Scientist: What sort of surface does this small helical binder cover? The target is a peptidylprolyl isomerase from the grass family.

Target sequence: MVSELLKTRFEVAQQQANTKGMEQEQDVVLPNGIRHYEMRVGGSDVPRTGDLVVIDLQGRVAGSGREAFVDTFGDGKRPLALVMGSRPYTRGMCEGVEYVLRSMRAGGKRRVVVPPGLAFGDDGADFGEEHVQIPPGATLEYVVQVDKVSIAPA

Starting binder sequence: QSASEKREEELKRLAKEKGVDFDKMYREQGGAVFASMEKMAAQIKDPDAKEKRMVQYFEELVEIFR

This is the structural model for those sequences.
Amino acid sequence: MVSELLKTRFEVAQQQANTKGMEQEQDVVLPNGIRHYEMRVGGSDVPRTGDLVVIDLQGRVAGSGREAFVDTFGDGKRPLALVMGSRPYTRGMCEGVEYVLRSMRAGGKRRVVVPPGLAFGDDGADFGEEHVQIPPGATLEYVVQVDKVSIAPA
Amino acid sequence: QSASEKREEELKRLAKEKGVDFDKMYREQGGAVFASMEKMAAQIKDPDAKEKRMVQYFEELVEIFR
Repeated sequence: MVSELLKTRFEVAQQQANTKGMEQEQDVVLPNGIRHYEMRVGGSDVPRTGDLVVIDLQGRVAGSGREAFVDTFGDGKRPLALVMGSRPYTRGMCEGVEYVLRSMRAGGKRRVVVPPGLAFGDDGADFGEEHVQIPPGATLEYVVQVDKVSIAPA
Repeated sequence: QSASEKREEELKRLAKEKGVDFDKMYREQGGAVFASMEKMAAQIKDPDAKEKRMVQYFEELVEIFR
């Protein structure tokens, strides 16, 4: 039989599906224009400035139908390591994703929509990969998973 | 030899000790994470605490790529 812990998690997932819509119908809309959908809630502490964080990241230009400009989830791919609060960003990482990371926990996963002002703005971007560029003014969609949070010692 | 070049050499030694291919790790993450580590550590005024923080960053990074 399913343990009480697994049963409770199943009931929570059912509630979230009914109220938030696992079909992305209803998102959390942040004051800065970021929208996100909680796919999985993680545990432990959230990352703070100076922490080394390991994430998996898939990013796409919203509504474009194009292939992801970054995708670390695939077999043989490496996650992205970053220091919270530091610049520049690489590998398709942006300010909007870092903002969302500050409220995510290890094991957590979110779908995130980032407006251009918190992404690459009017300049767009080119990540050195020949197959994907970010056009000026693009709204981006990400899937972000926090794999590890390494808390800075005091 | 610049301070950043000296730190890269130290990370190469640590990576080799842990069986991590430094050149592969560097290609996958690029130089930006190392620059970020130095930038954050530079905000620490106590030189002993600064060095300790840099060592911890290096150890965490190498461990991630084992």

Colleague: It covers a patch of beta strands and the loops around them. The target's strands present the nonpolar L52, V54, A81 and V83, while its loops supply R78, the stretch from G85 to T90, and the tail ending around P153. The binder meets this with its second, third and fourth helices. Every structure and outcome here is computed, and none is measured.

Scientist: The first trial is Y57M, in the binder's fourth helix. What happens?

Colleague: Predicted binding is about the same. The tyrosine hydrogen-bonds to the backbone of target G50 and rests against V83, whereas methionine lies against target L52. Binder R53 also picks up hydrogen bonds to target S150 and I151, which may offset the loss. The starting design stays.

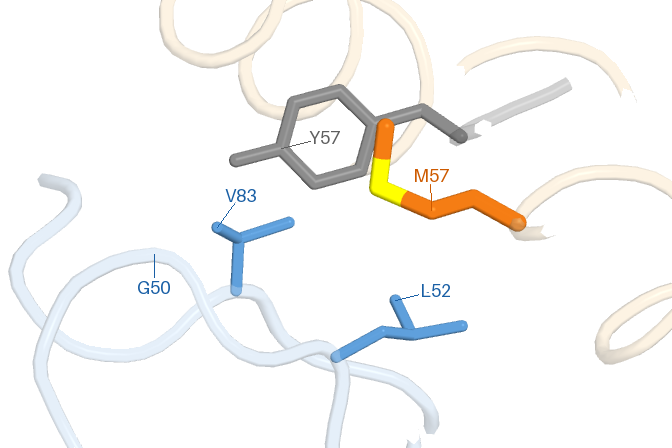
Y57M beside target G50, L52 and V83, with the old side chain in gray, the new one in orange and target residues in blue. Each close-up shows one of several predicted models, with close polar atoms joined by dashes; the text follows the consensus of the predictions, so the two can differ.

Scientist: What about S36F, in the third helix?

Colleague: It leaves predicted binding essentially unchanged. Serine touches target V83 and hydrogen-bonds to S86. With phenylalanine the binder sits differently, and the ring meets target D51, L52 and S150 through A152. Since the whole pose changes, this says little about how a ring suits the original spot. The edit is not kept.

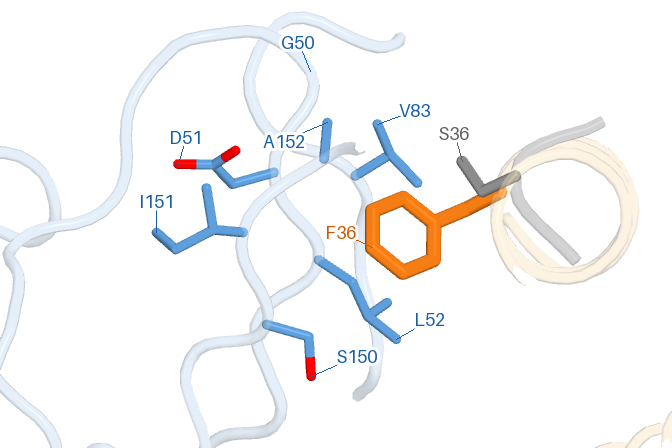
S36F near target D51, L52, V83 and S150 through A152, with the old binder laid onto the new pose.

Scientist: And V33L, in the same helix?

Colleague: There is no real change in predicted binding. Valine only grazes the target around L52 and A81 through V83. The longer leucine settles against A81 and L82, but binder E28 and R53 lose contacts with target R91 and P153. The gains and losses may cancel, and valine stays.

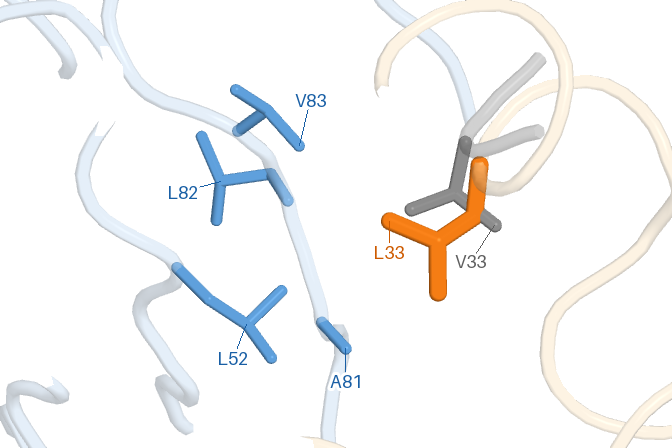
V33L with target L52, A81, L82 and V83.

Scientist: How does R53E fare, in the fourth helix?

Colleague: Predicted binding is much weaker. Arginine hydrogen-bonds to the backbone of target G50 and lies along A152 and P153. With glutamate, no reliable bound arrangement emerges, so there are no new contacts to read. One possibility is that its negative charge is unwelcome near target D51. The edit is dropped.

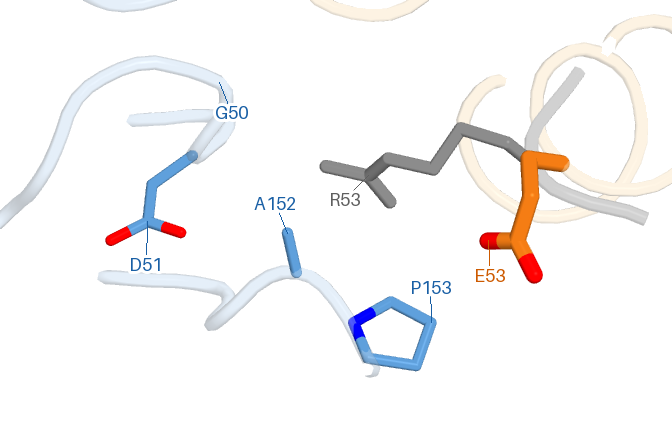
R53E near target G50, D51, A152 and P153, with the variant laid onto the earlier design's pose.

Scientist: What does R53A do at that position?

Colleague: Predicted binding holds roughly level. Alanine gives up the bond to target G50 and the contact with A152 but still touches P153, which binder Y57 now reaches too. Arginine therefore seems dispensable, suggesting that glutamate's trouble comes from what it introduces. The starting design remains the best design so far.

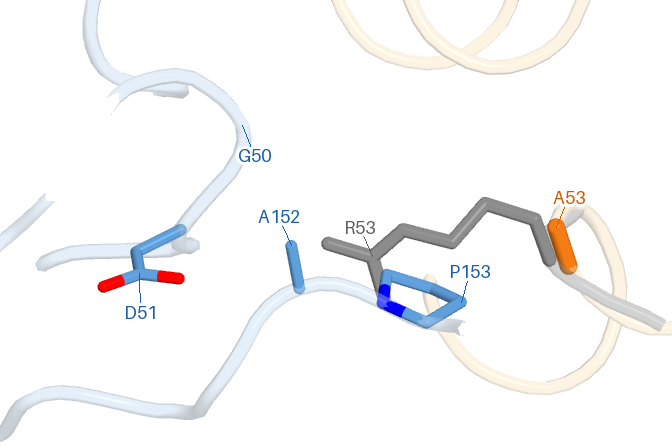
R53A with target G50, D51, A152 and P153.

Scientist: Back in the third helix, what comes of S36Q?

Colleague: It gives stronger predicted binding. Serine reaches only target V83 and S86. Glutamine lies along L82, V83, S86 and R87 and hydrogen-bonds to the backbone of V83 and P88, while its own backbone bonds to S86. Its longer side chain ends in an amide that can both donate and accept hydrogen bonds, which plausibly suits the exposed backbone here. This becomes the best design so far.

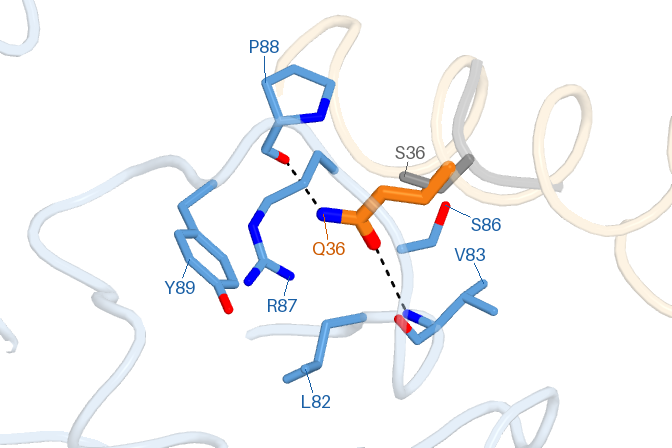
S36Q among target L82, V83, S86, R87 and P88.

Scientist: With Q36 in place, what about Q29H in the second helix?

Colleague: Predicted binding hardly moves. Glutamine hydrogen-bonds to the backbone of target P79 and A81, while histidine instead rests against R78 and P79. Binder M37 and I64 also gain contact with target L52, so new packing may make up for the lost bonds. Glutamine stays.

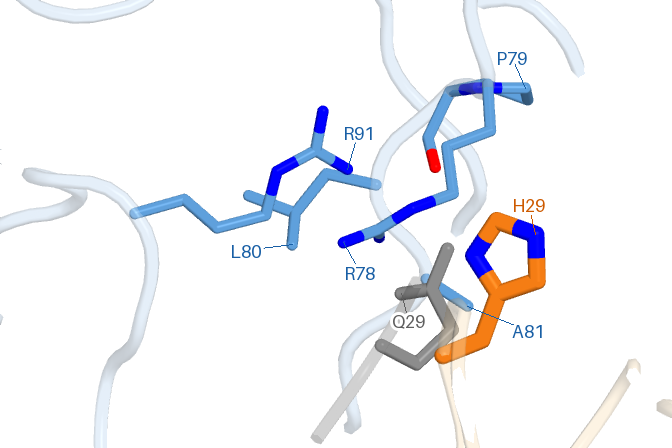
Q29H with target R78, P79, L80 and A81.

Scientist: What is the result of F65Y, near the end of the fourth helix?

Colleague: Predicted binding is much stronger. Both rings lie against target R78, and the added hydroxyl shows no hydrogen bond, so the local contacts don't explain the gain. Elsewhere, binder E60 forms a salt bridge with target K148 and binder A35 meets P88, while binder E28 loses its salt bridge to R78. A small shift in how the binder sits may be responsible. The best design so far now carries S36Q and F65Y.

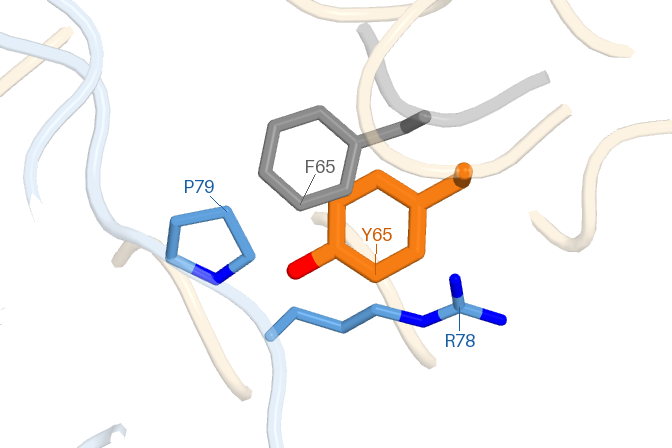
F65Y beside target R78 and P79.

Scientist: How about I64V, next door?

Colleague: That makes predicted binding far weaker. Isoleucine fits against target V54, R78, P79 and A81, and its backbone hydrogen-bonds to R78. Valine, one carbon smaller, keeps only V54, and binder E60 loses its bonds to target K148 and S150. The extra carbon seems necessary to fill this space, so isoleucine stays.

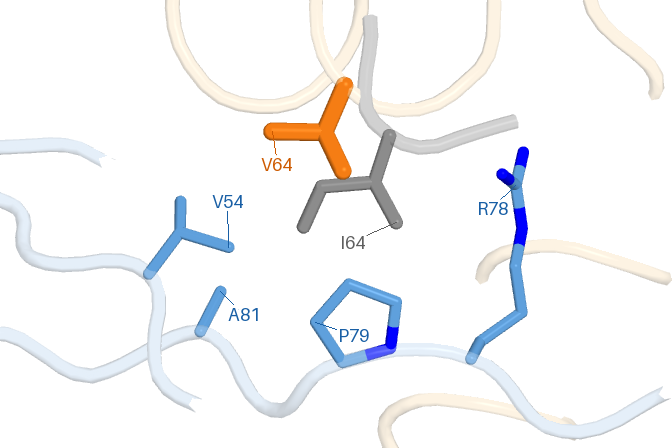
I64V with target V54, R78, P79 and A81.

Scientist: What happens with Q29E?

Colleague: Much weaker binding is predicted. Glutamine bonds to the backbone of target P79 and A81 and touches L80, whereas glutamate merely brushes R78 and R91. Although similar in shape, it cannot donate a hydrogen bond to a backbone carbonyl, and its charge may be costly to bury. The nearby target arginines apparently don't compensate, and the edit is discarded.

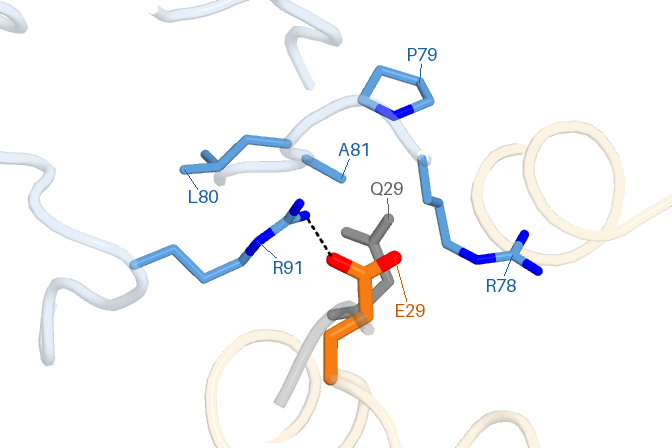
Q29E near target R78, P79, L80, A81 and R91.

Scientist: And M40E, in the third helix?

Colleague: Predicted binding comes out far weaker. Methionine spreads across target T49, G50, V83, G85 and S86, but glutamate touches only G50. Binder Q36 also loses part of its hold on the loop at target S86 and R87. This uncharged patch probably suits a flexible nonpolar chain better than a carboxylate that prefers water. Methionine stays.

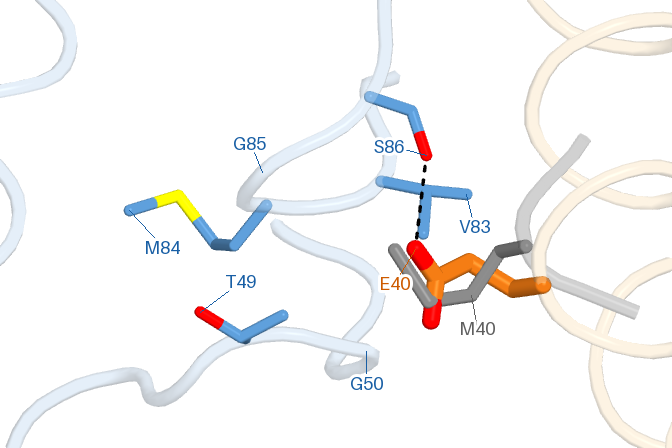
M40E with target T49, G50, V83, G85 and S86.

Scientist: What does Q29F give?

Colleague: Predicted binding is weaker. The ring touches target A81 but cannot make glutamine's hydrogen bonds, and it leaves L80. Contacts shuffle elsewhere, with binder M37 gaining target L52 and binder Y57 losing it. Nonpolar bulk seems an incomplete substitute along this exposed backbone, so the edit is not kept.

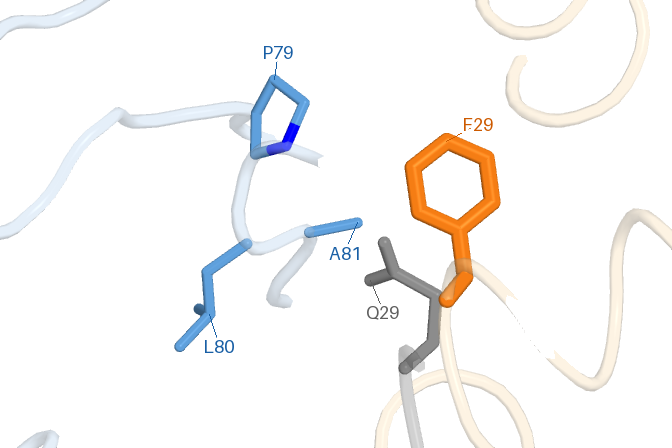
Q29F beside target P79, L80 and A81.

Scientist: How does I64M turn out?

Colleague: The result is much weaker predicted binding. Methionine still reaches target V54, R78 and P79, but it loses A81 and the backbone bond to R78. As with valine, binder E60 loses its bonds to target K148 and S150. The pair suggests that the site needs isoleucine's combination of size and branching, and isoleucine stays.

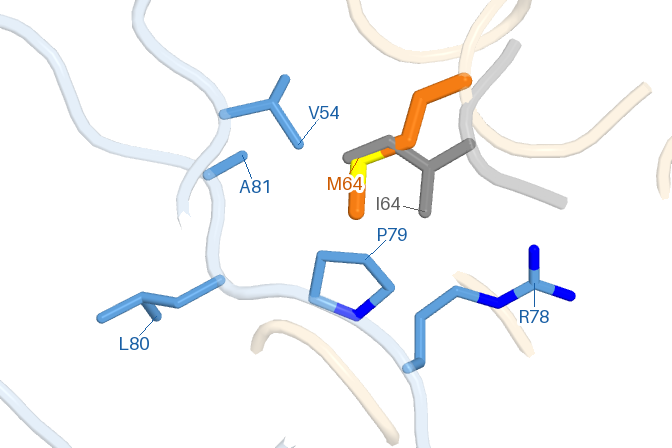
I64M among target V54, R78, P79 and A81.

Scientist: What about Y57F?

Colleague: Predicted binding is far weaker. Phenylalanine keeps the ring's contacts with target L52 and V83, but without the hydroxyl it loses the bond to the backbone of G50. Binder M40 also slips off target T49 and G85. The hydroxyl may help seat this region, though Y57M loses the same bond without a penalty in the starting design. Its value may depend on the surroundings or on what replaces it. Tyrosine stays.

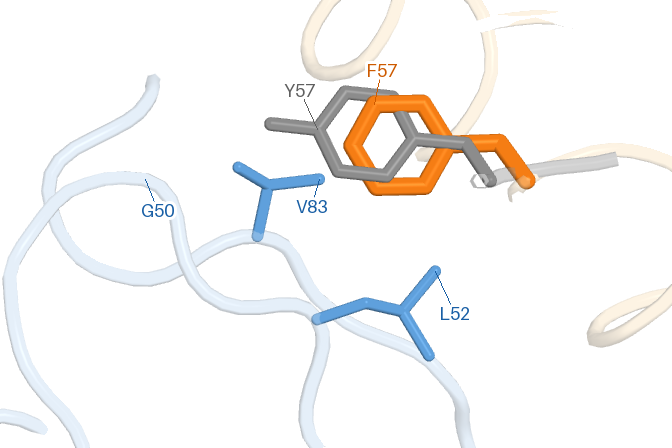
Y57F with target G50, L52 and V83.

Scientist: And Q29R?

Colleague: It leads to much weaker predicted binding. Arginine keeps the contact with target L80 but makes no bonds to P79 or A81. Histidine gives up those bonds harmlessly, albeit before F65Y, so their loss may not be the whole cause. A long, positive side chain could also sit poorly near target R78. Glutamine stays.

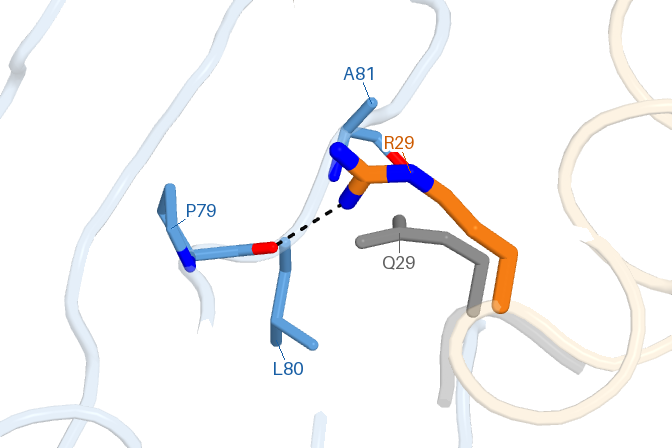
Q29R beside target P79, L80 and A81.

Scientist: What does L61N do, in the fourth helix?

Colleague: Predicted binding is far weaker. Leucine only skims target A81, yet the asparagine variant has no dependable pose. That faint contact doesn't explain so large an effect. Leucine may support the binder's own core, and asparagine is both polar and a poor helix former. The edit is dropped.

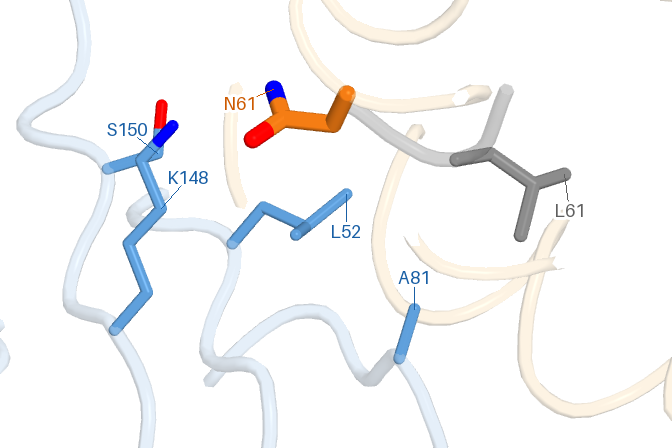
L61N near target L52, A81, K148 and S150, with the variant laid onto the earlier design's pose.

Scientist: Which design is best overall?

Colleague: The one carrying S36Q and F65Y. Its predicted binding is much stronger than the starting design's, and its interface is modelled with confidence.

Final binder sequence: QSASEKREEELKRLAKEKGVDFDKMYREQGGAVFAQMEKMAAQIKDPDAKEKRMVQYFEELVEIYR

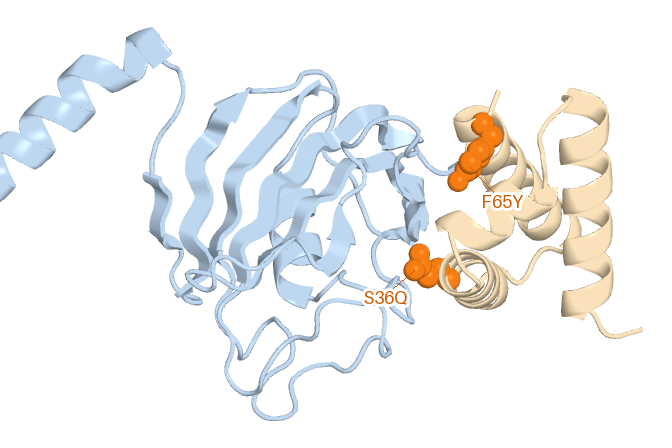
The final complex, with the target in pale blue, the binder in pale orange and the side chains that differ from the start as orange spheres.

Scientist: So what does this target want from a binder?

Colleague: The predictions favor neutral polar groups that reach its exposed backbone, set among well-fitted nonpolar side chains. That means glutamine at binder position 36 for target V83 and P88, glutamine at 29 for P79 and A81, and tyrosine at 57 for G50. Methionine at binder position 40 covers the patch around target V83 and G85, and isoleucine at 64 fills the space by V54 and A81. Tyrosine is preferred at 65, beside target R78, for unclear reasons. Binder E60 pairs with target K148, though no edit tests it directly.

Binder position 33 tolerates leucine and 53 tolerates alanine, at least in the starting design. The predictions argue against either charge or phenylalanine at 29, glutamate at 40 or 53, phenylalanine at 57, a shorter or unbranched chain at 64, and asparagine in place of the leucine at 61.